# Side-chain substitutions in a minibinder against *Helicobacter cetorum* beta-lactamase

The starting design was a 94-residue helical minibinder, modelled with its second helix lying against a beta-lactamase sequence from *Helicobacter cetorum*, possibly one domain of the protein. All structures and binding effects described here came from computation, not experiment.

Target sequence: MGASLMASGCTSIYIHKAKVAYAKGDCPNTIRNLRMLTSNPIALYSLGQLYKKGECVEKDPQEAESYIEKAFDGIPMVKFIKKRAIIPN

Starting binder: SNKEKIRETIREIKALSTPQLEVLLFVLLPEDEPNKVGEADAYLLVKQSLKILLKRSKGKDKESVLRSMERLKESYDNMSEEVKEEIRRKYPNQ

Here is the predicted structure of the unmutated complex.
Amino acid sequence: MGASLMASGCTSIYIHKAKVAYAKGDCPNTIRNLRMLTSNPIALYSLGQLYKKGECVEKDPQEAESYIEKAFDGIPMVKFIKKRAIIPN
Amino acid sequence: SNKEKIRETIREIKALSTPQLEVLLFVLLPEDEPNKVGEADAYLLVKQSLKILLKRSKGKDKESVLRSMERLKESYDNMSEEVKEEIRRKYPNQ
């Protein structure tokens, strides 16, 4: 799991707190702060990546895909973006 | 036509919320993976997203957008000449 889970340019205090917690290995606070944002695309995408890799949570590919799909909801070029998000290398 | 598809894509990008634009950048221009942008269409999405975010941003957020624009320029400079020519042909003023 690289640093790519937490985007630069965070605009929400909860994204910032999650980024700080993640850097410290503080999984409870990472998850808590991301889950405060039920419709924020960055938080949803970040949770999706955590479930995909089993980092801070038990690995769950189905839960990961659900979060990633929600993150791109309402973005017309979603298939192009999802293809890149699904290929993590 | 190709020009009409490009105009529609730009219009769609302009309609996105700031968090939606940011997740596009998070995926297409990740901070820890330089040179991730390697296609003309991905370049367009990122460049237009950054231009819109620049207009919306202030203070430290503006500095972050400007840093991302510099990273996009680095990705462009590392592209093959074939990809650069495609960008110039599709987006002559970009």
């Amino acid at each position: 799991m690289g640093a790519s889970l937490m985007a630069s340019g965070c605009t929400s205090i909860y994204i910032h707190k999650a980024k700080v917690a993640y850097a410290k290995g503080d999984c409870p606070n990472t998850i808590r702060n991301l889950r405060m944002l039920t419709s924020n695309p960055i938080a949803l995408y970040s949770l999706g990546q955590l479930y995909k890799k089993g980092e801070c949570v038990e690995k769950d590919p189905q839960e990961a895909e659900s979060y990633i799909e929600k993150a791109f909801d309402g973005i017309p070029m979603v298939k192009f973006i999802k293809k890149r998000a699904i290929i993590p290398n | 036509s190709n020009k009409e598809k490009i105009r529609e894509t730009i219009r769609e990008i302009k309609a996105l919320s700031t968090p939606q634009l940011e997740v596009l950048l998070f995926v297409l221009l990740p901070e820890d993976e330089p040179n991730k942008v390697g296609e003309a269409d991905a370049y367009l999405l990122v460049k237009q997203s950054l231009k819109i975010l620049l207009k919306r941003s202030k203070g430290k957020d503006k500095e972050s957008v400007l840093r991302s624009m510099e990273r996009l320029k680095e990705s462009y400079d590392n592209m093959s000449e074939e990809v650069k020519e495609e960008i110039r042909r599709k987006y002559p003023n970009q």

Along helix 2, binder Pro19, Glu22, Val23, Phe26 and Val27 covered a hydrophobic patch formed by target Pro41, Ile42, Tyr45 and Phe72. Binder Leu16, Gln20 and Leu24 gathered around target Ile75, while binder Glu39 formed a salt bridge with target Arg84. Each step altered the working design, meaning the best binder so far.

## 1. Val27→Ile, Glu39→Asp and Ser64→Gln

Val27 rested on target Tyr45 and Phe72, Glu39 paired with target Arg84, and Ser64 grazed target Ser8. Substituting all three gave a predicted loss. No reliable pose emerged, so the cause could not be located.

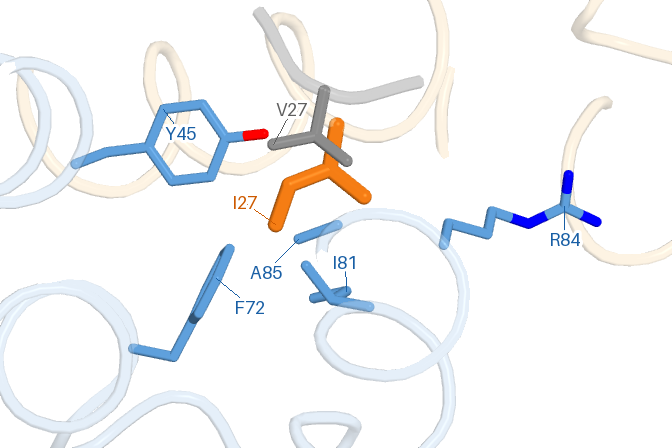
Val27→Ile overlaid on the earlier pose near target Tyr45 and Phe72, with the old side chain gray, the new one orange and target residues blue. In every panel, a dashed line is a polar contact in that particular model; a bond that most other predictions lack is treated as absent in the text.

## 2. Leu16→Ile

Leu16, in the loop before helix 2, lay against target Ile75. With isoleucine, predicted affinity decreased, and the binder could not be placed confidently. Since the two residues are isomers, shape probably mattered here beyond hydrophobicity.

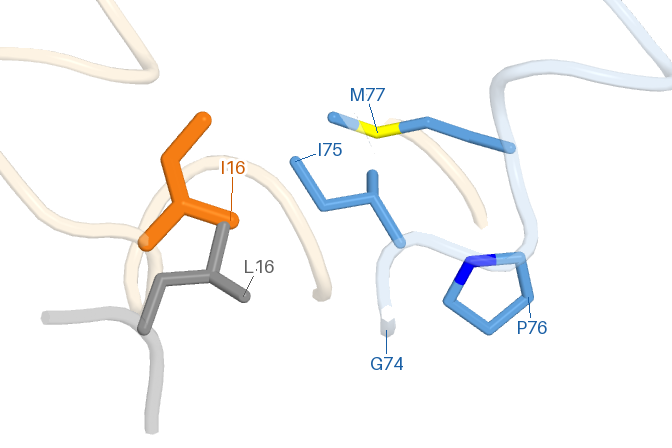
Leu16→Ile beside target Ile75, Pro76 and Met77.

## 3. Glu22→Tyr

Glu22 in helix 2 leaned on target Ile42. Tyrosine produced a large predicted gain and entered the working design. It kept that contact, reached target Ser8 and Gly9, and hydrogen-bonded to the Gly9 backbone; binder Thr18 and Pro19 also gained contact with target Thr11. An aromatic ring probably suited the nonpolar neighbour better than a carboxylate, while still offering a polar tip.

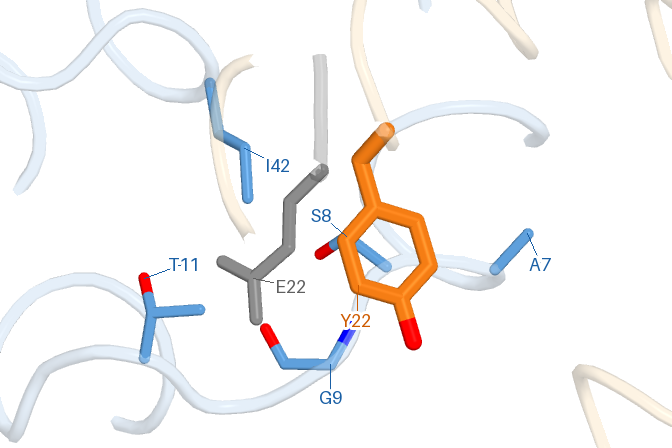
Glu22→Tyr with target Ser8, Gly9 and Ile42.

## 4. Leu16→Tyr, Gln20→Gly and Phe26→Tyr

Leu16 and Gln20 shared target Ile75, and Phe26 touched target Ser4, Ser8, Ile42 and Tyr45. The predicted effect was strongly negative, with no dependable pose. Glycine may have destabilized helix 2, although its effect was not isolated.

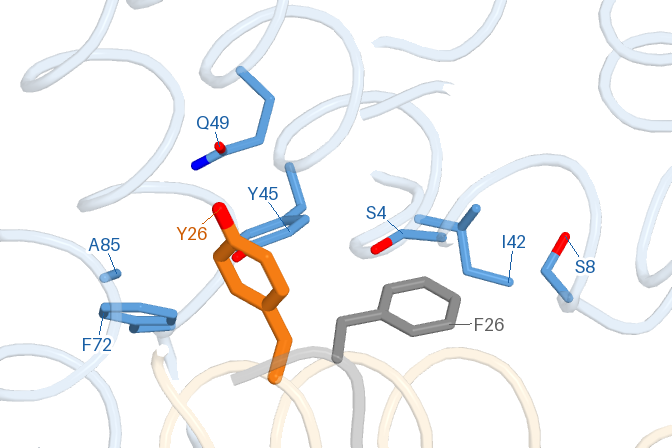
Phe26→Tyr overlaid on the earlier pose near target Ser4, Ile42 and Tyr45.

## 5. Lys36→Pro

Loop residue Lys36 made a backbone hydrogen bond to target Arg84, with their positive charges close together. Proline brought a predicted loss. It contacted target Ile81, but the hydrogen bond and binder Glu39's salt bridge disappeared, perhaps outweighing any relief of repulsion.

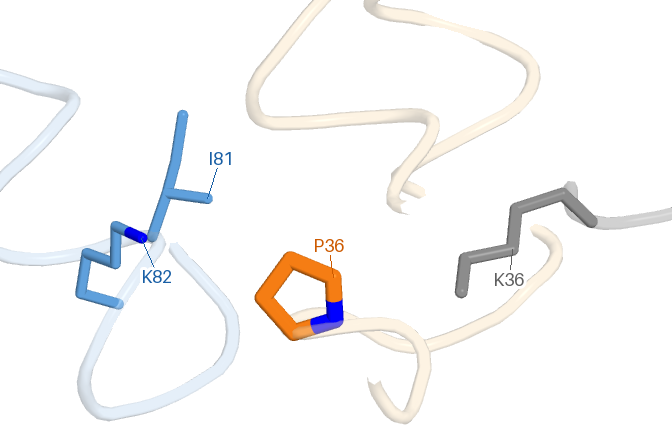
Lys36→Pro near target Ile81 and Lys82, with the old binder overlaid on the new pose.

## 6. Leu16→Trp, Gln20→Phe and Val27→Tyr

Leu16 and Gln20 flanked target Ile75, while Val27 met target Tyr45, Phe72 and Ile81. Predicted affinity decreased sharply, and the binding arrangement was uncertain. Three larger aromatic side chains may have overcrowded the interface.

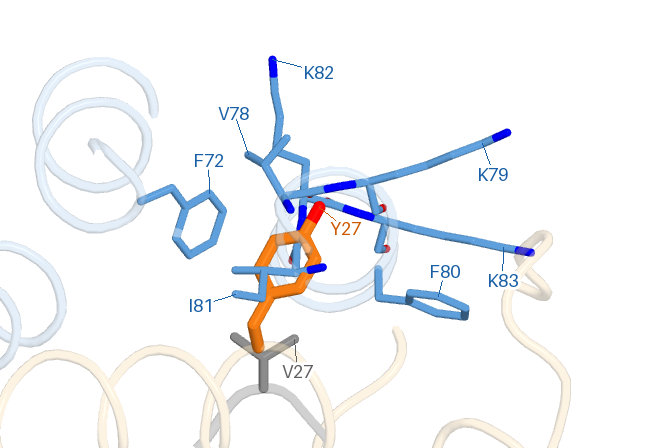
Val27→Tyr overlaid on the earlier pose near target Phe72, Val78 and Ile81.

## 7. Gln20→Phe and Asp41→Leu

Gln20 contacted target Pro41 and Ile75; Asp41, in helix 3, brushed target Phe80. A large predicted loss followed. Both substitutions traded polar groups for hydrophobic ones, but no trustworthy pose was available to explain the result.

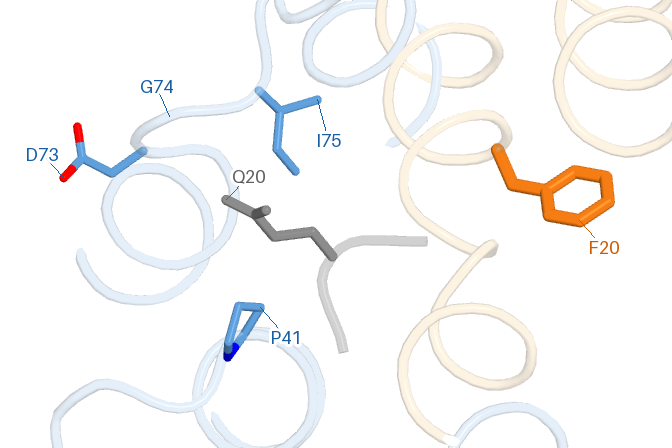
Gln20→Phe overlaid on the earlier pose near target Pro41, Asp73 and Ile75.

## 8. Leu24→Ile and Phe26→Met

In helix 2, Leu24 now only skimmed target Met77 and Ile81, while Phe26 lay against target Ser4, Ser8, Ile42 and Tyr45. Predicted affinity increased, and both substitutions were kept.

In a shifted pose, Ile24 met target Ile75, and Met26 met target Met6, Ile42 and Tyr45. Branched isoleucine and flexible methionine may together have improved the nonpolar fit, offsetting the loss of binder Tyr22's hydrogen bond.

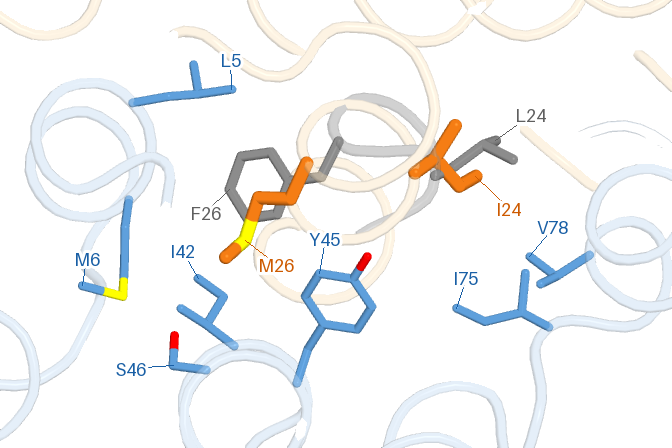
Phe26→Met and Leu24→Ile with target Met6, Ile42, Tyr45 and Ile75.

## 9. Glu12→Arg, Leu29→Met and Glu31→Leu

Glu12 in helix 1 lightly touched target Pro76 and Met77; loop residues Leu29 and Glu31 had no consistent partner. The predicted effect was positive, and all three substitutions were carried forward.

Leu31 settled on target Ala3 and Ala7, whereas Arg12 stayed marginal and Met29 unengaged. Binder Gln20 gained a hydrogen bond to the backbone of target Asp73. Leucine covering the small nonpolar alanines is a plausible explanation, though it was never tested alone.

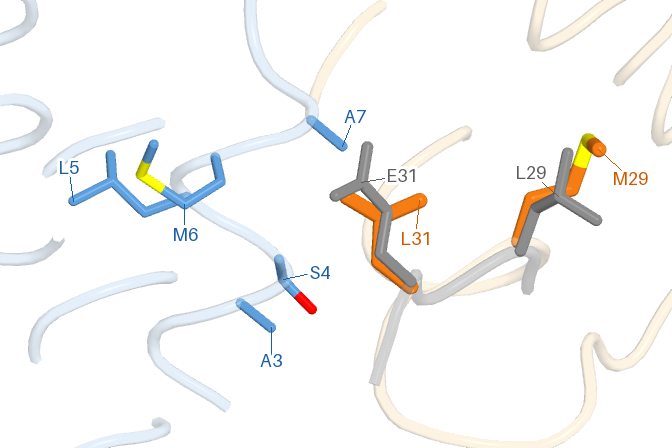
Glu31→Leu and Leu29→Met beside target Ala3 through Ala7.

## 10. Gln20→Thr

Gln20 touched target Pro41 and Ile75 and bonded to the target's Asp73 backbone. Threonine caused a large predicted loss. It only grazed target Pro41, and the pose moved. This shorter, branched side chain probably could not reproduce glutamine's reach and hydrogen bonding.

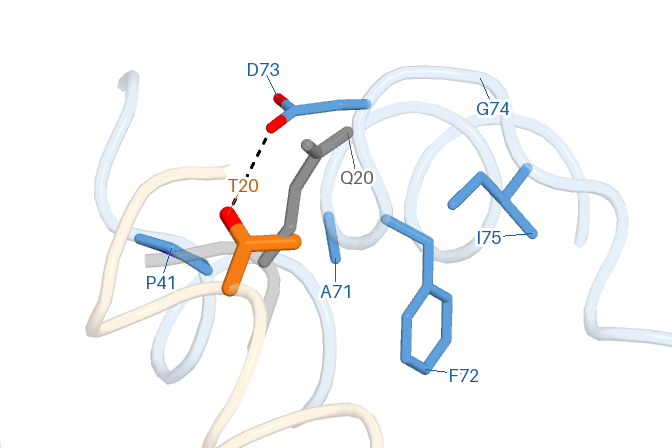
Gln20→Thr with target Pro41, Asp73 and Ile75.

## 11. Asp41→Glu and Ala42→Phe

In helix 3, Asp41 now contacted target Ile81 and formed a salt bridge with target Arg84; Ala42 scarcely reached target Ile81. Predicted affinity decreased substantially. In the shifted pose, Glu41 met target Met77 and lacked the bridge, while Phe42 lay on target Phe80, Ile81 and Arg84. The new packing apparently could not compensate for the disturbed interface.

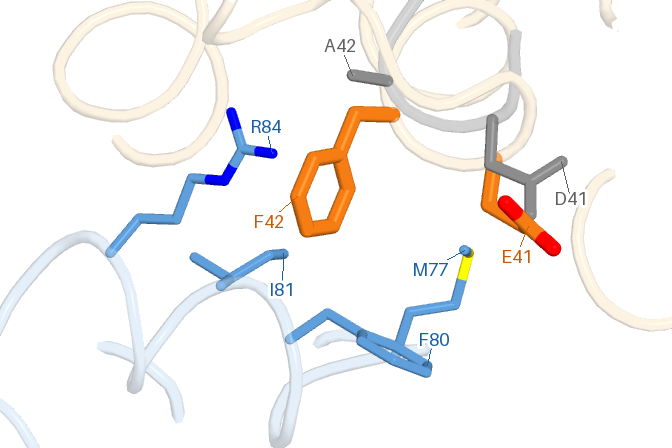
Asp41→Glu and Ala42→Phe with target Met77, Phe80, Ile81 and Arg84.

## 12. Lys36→Pro

In the current working design, Lys36 made only glancing contact with target Ile87 and Pro88. This time proline gave a large predicted loss. It brushed target Phe80 and Arg84, and the binder shifted, separating its Val27 from target Val78. As in step 5, proline may have constrained the loop unfavorably.

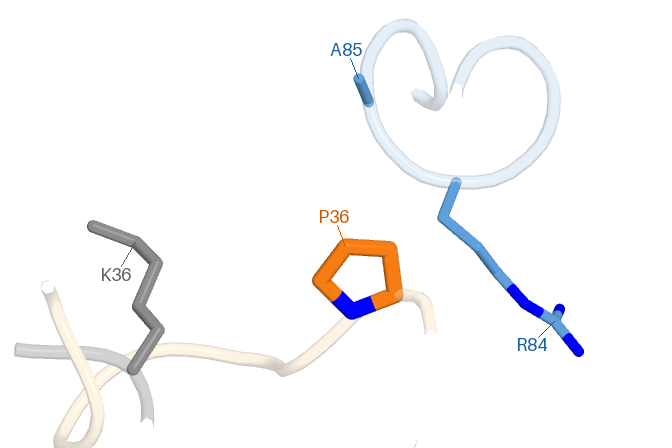
Lys36→Pro near target Arg84 and Ala85, with the old binder overlaid on the new pose.

## 13. Glu39→Tyr

Loop residue Glu39 held a salt bridge to target Arg84. The predicted effect of tyrosine was strongly negative, and no convincing pose remained. A neutral ring cannot replace a charge pair, which likely accounted for the loss.

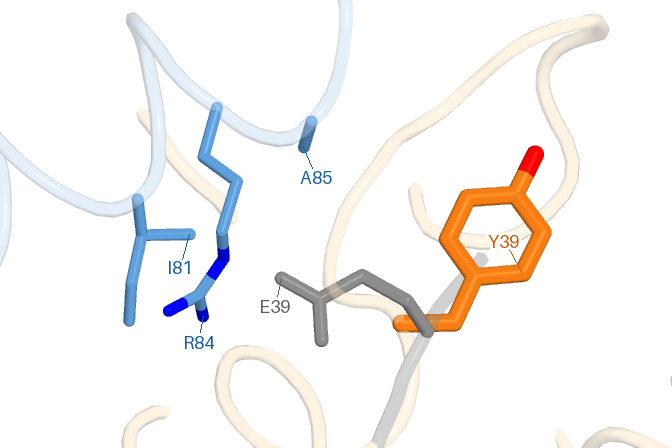
Glu39→Tyr overlaid on the earlier pose near target Ile81 and Arg84.

## 14. Lys36→Asp and Asp41→Ser

Lys36 skimmed target Ile87 and Pro88, while Asp41 engaged target Ile81 and Arg84. The pair produced a large predicted loss. Asp36 formed salt bridges with target Lys83 and Arg84, but Ser41 only grazed target Lys79 and Phe80. The new bridges belonged to a different pose, which presumably fitted less well overall.

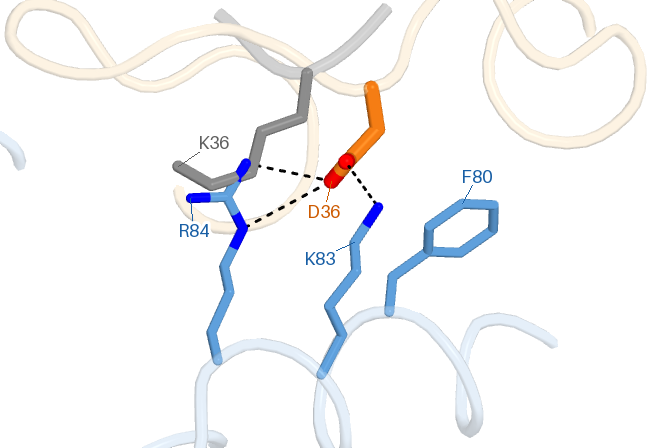
Lys36→Asp near target Phe80, Lys83 and Arg84, with the old binder overlaid on the new pose.

## 15. Asp32→Ile

Loop residue Asp32 hydrogen-bonded to the backbone of target Met1 and touched target Ala3. Predicted affinity decreased steeply. Ile32 found no stable partner and the pose shifted, suggesting that the carboxylate had tethered this loop to the start of the target chain.

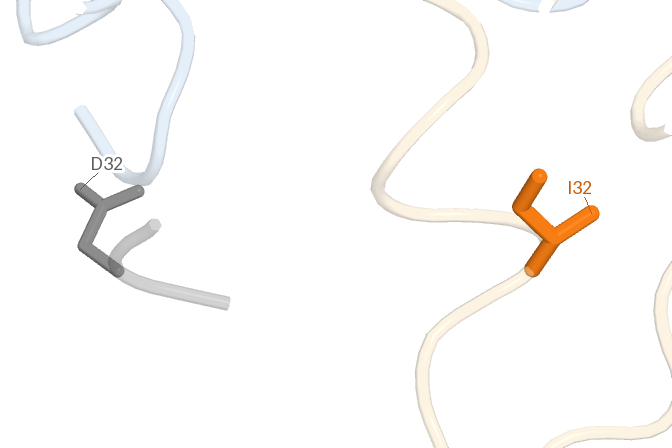
Asp32→Ile, with the old binder overlaid on the new pose and no target residue close enough to draw.

## 16. Leu16→Pro and Leu31→Pro

Leu16 rested on target Ile75, and Leu31 on target Ala3 and Ala7. The result was a large predicted loss without a reliable pose. Proline offers less nonpolar reach and restricts the backbone, which could have harmed either loop.

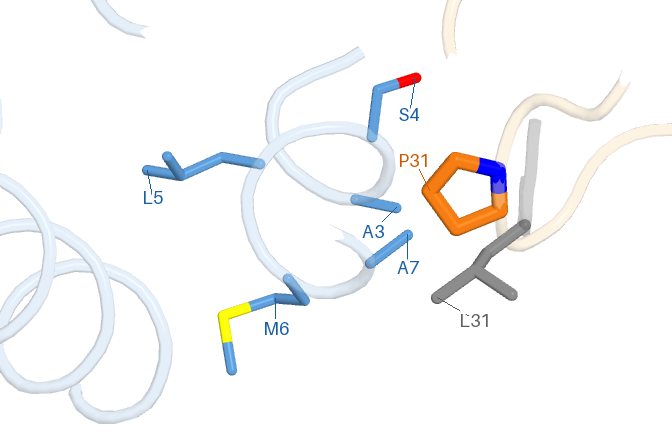
Leu31→Pro overlaid on the earlier pose near target Ala3 and Ala7.

## 17. Arg12→Ile, Thr18→Ser and Asp61→Gln

Arg12 grazed target Met77, and Thr18 touched target Thr11. Asp61, in helix 4, met target Gly9 and hydrogen-bonded to the target's Cys10 backbone. The predicted effect was strongly negative. Contacts along this target loop may have suffered, but the pose was too uncertain to tell.

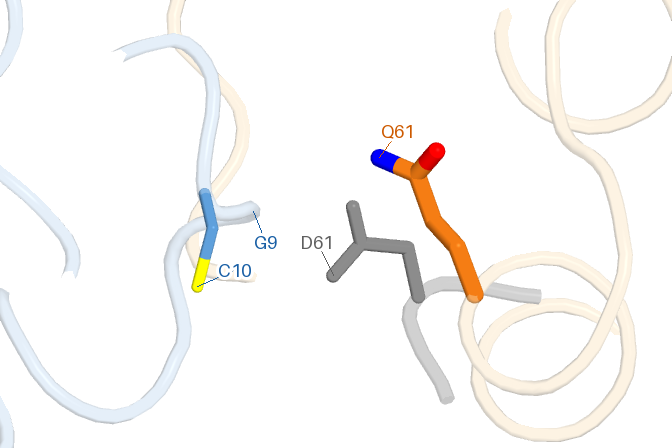
Asp61→Gln overlaid on the earlier pose near target Gly9 and Cys10.

## 18. Ile24→Leu and Leu31→Met

Ile24 now sat against target Val78, and Leu31 against target Ala3 and Ala7. Predicted affinity decreased greatly. Leu24 moved to target Ile75 and Met77, while Met31 met target Ser4 and Met6 and made a backbone hydrogen bond to target Ser8. Binder Thr18, Tyr22 and Met26 lost contacts, suggesting that even conservative changes could displace helix 2.

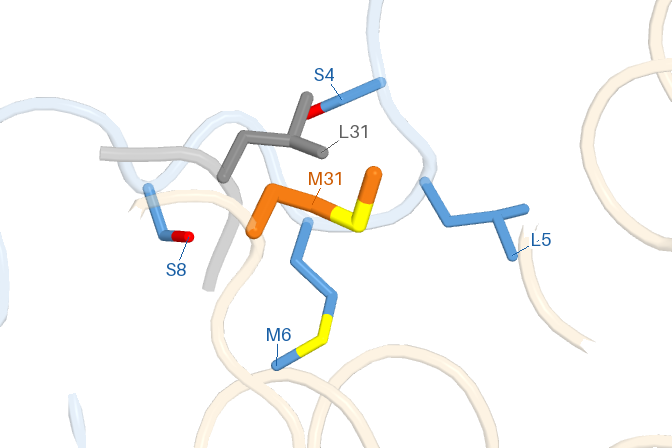
Leu31→Met near target Ser4, Met6 and Ser8, with the old binder overlaid on the new pose.

## The final design and what the predictions favor

The best design was that of step 9, which carried Glu12→Arg, Glu22→Tyr, Leu24→Ile, Phe26→Met, Leu29→Met and Glu31→Leu. It showed a large predicted gain over the start, and its interface was modelled with confidence.

Final binder: SNKEKIRETIRRIKALSTPQLYVILMVLMPLDEPNKVGEADAYLLVKQSLKILLKRSKGKDKESVLRSMERLKESYDNMSEEVKEEIRRKYPNQ

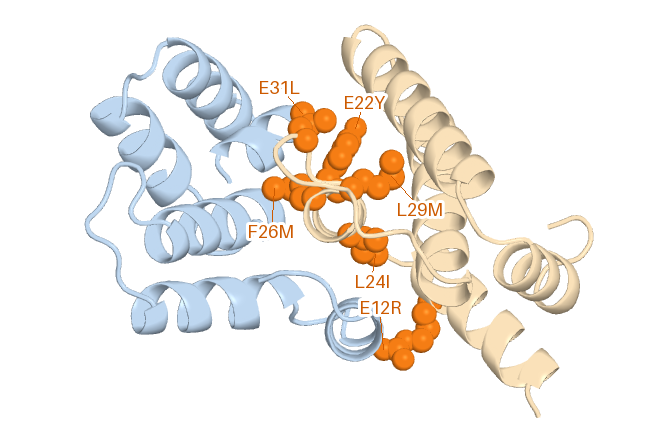
The final complex, with the target pale blue, the binder pale orange and side chains that differ from the start as orange spheres.

The predictions favor a closely fitted, largely nonpolar helix 2 over target Pro41, Ile42, Tyr45, Phe72 and Val78. Binder Tyr22 had the clearest individual support, with Pro19, Val23, Val27 and the jointly introduced Ile24 and Met26 completing this face. Leucines suit its flanks, at binder position 16 against target Ile75 and probably at 31 against target Ala3 and Ala7.

Around this core, the predictions favor specific polar groups: binder Gln20, Asp32 and possibly Asp61 for hydrogen bonds to the target backbone, and acidic Glu39 and Asp41 for target Arg84. They disfavor replacing these groups, placing proline in the loops at the positions tested, and adding several aromatic residues at once around binder positions 16 and 20. New contacts were often accompanied by predicted losses when the rest of the interface moved, so each is best judged alongside the contacts it displaces.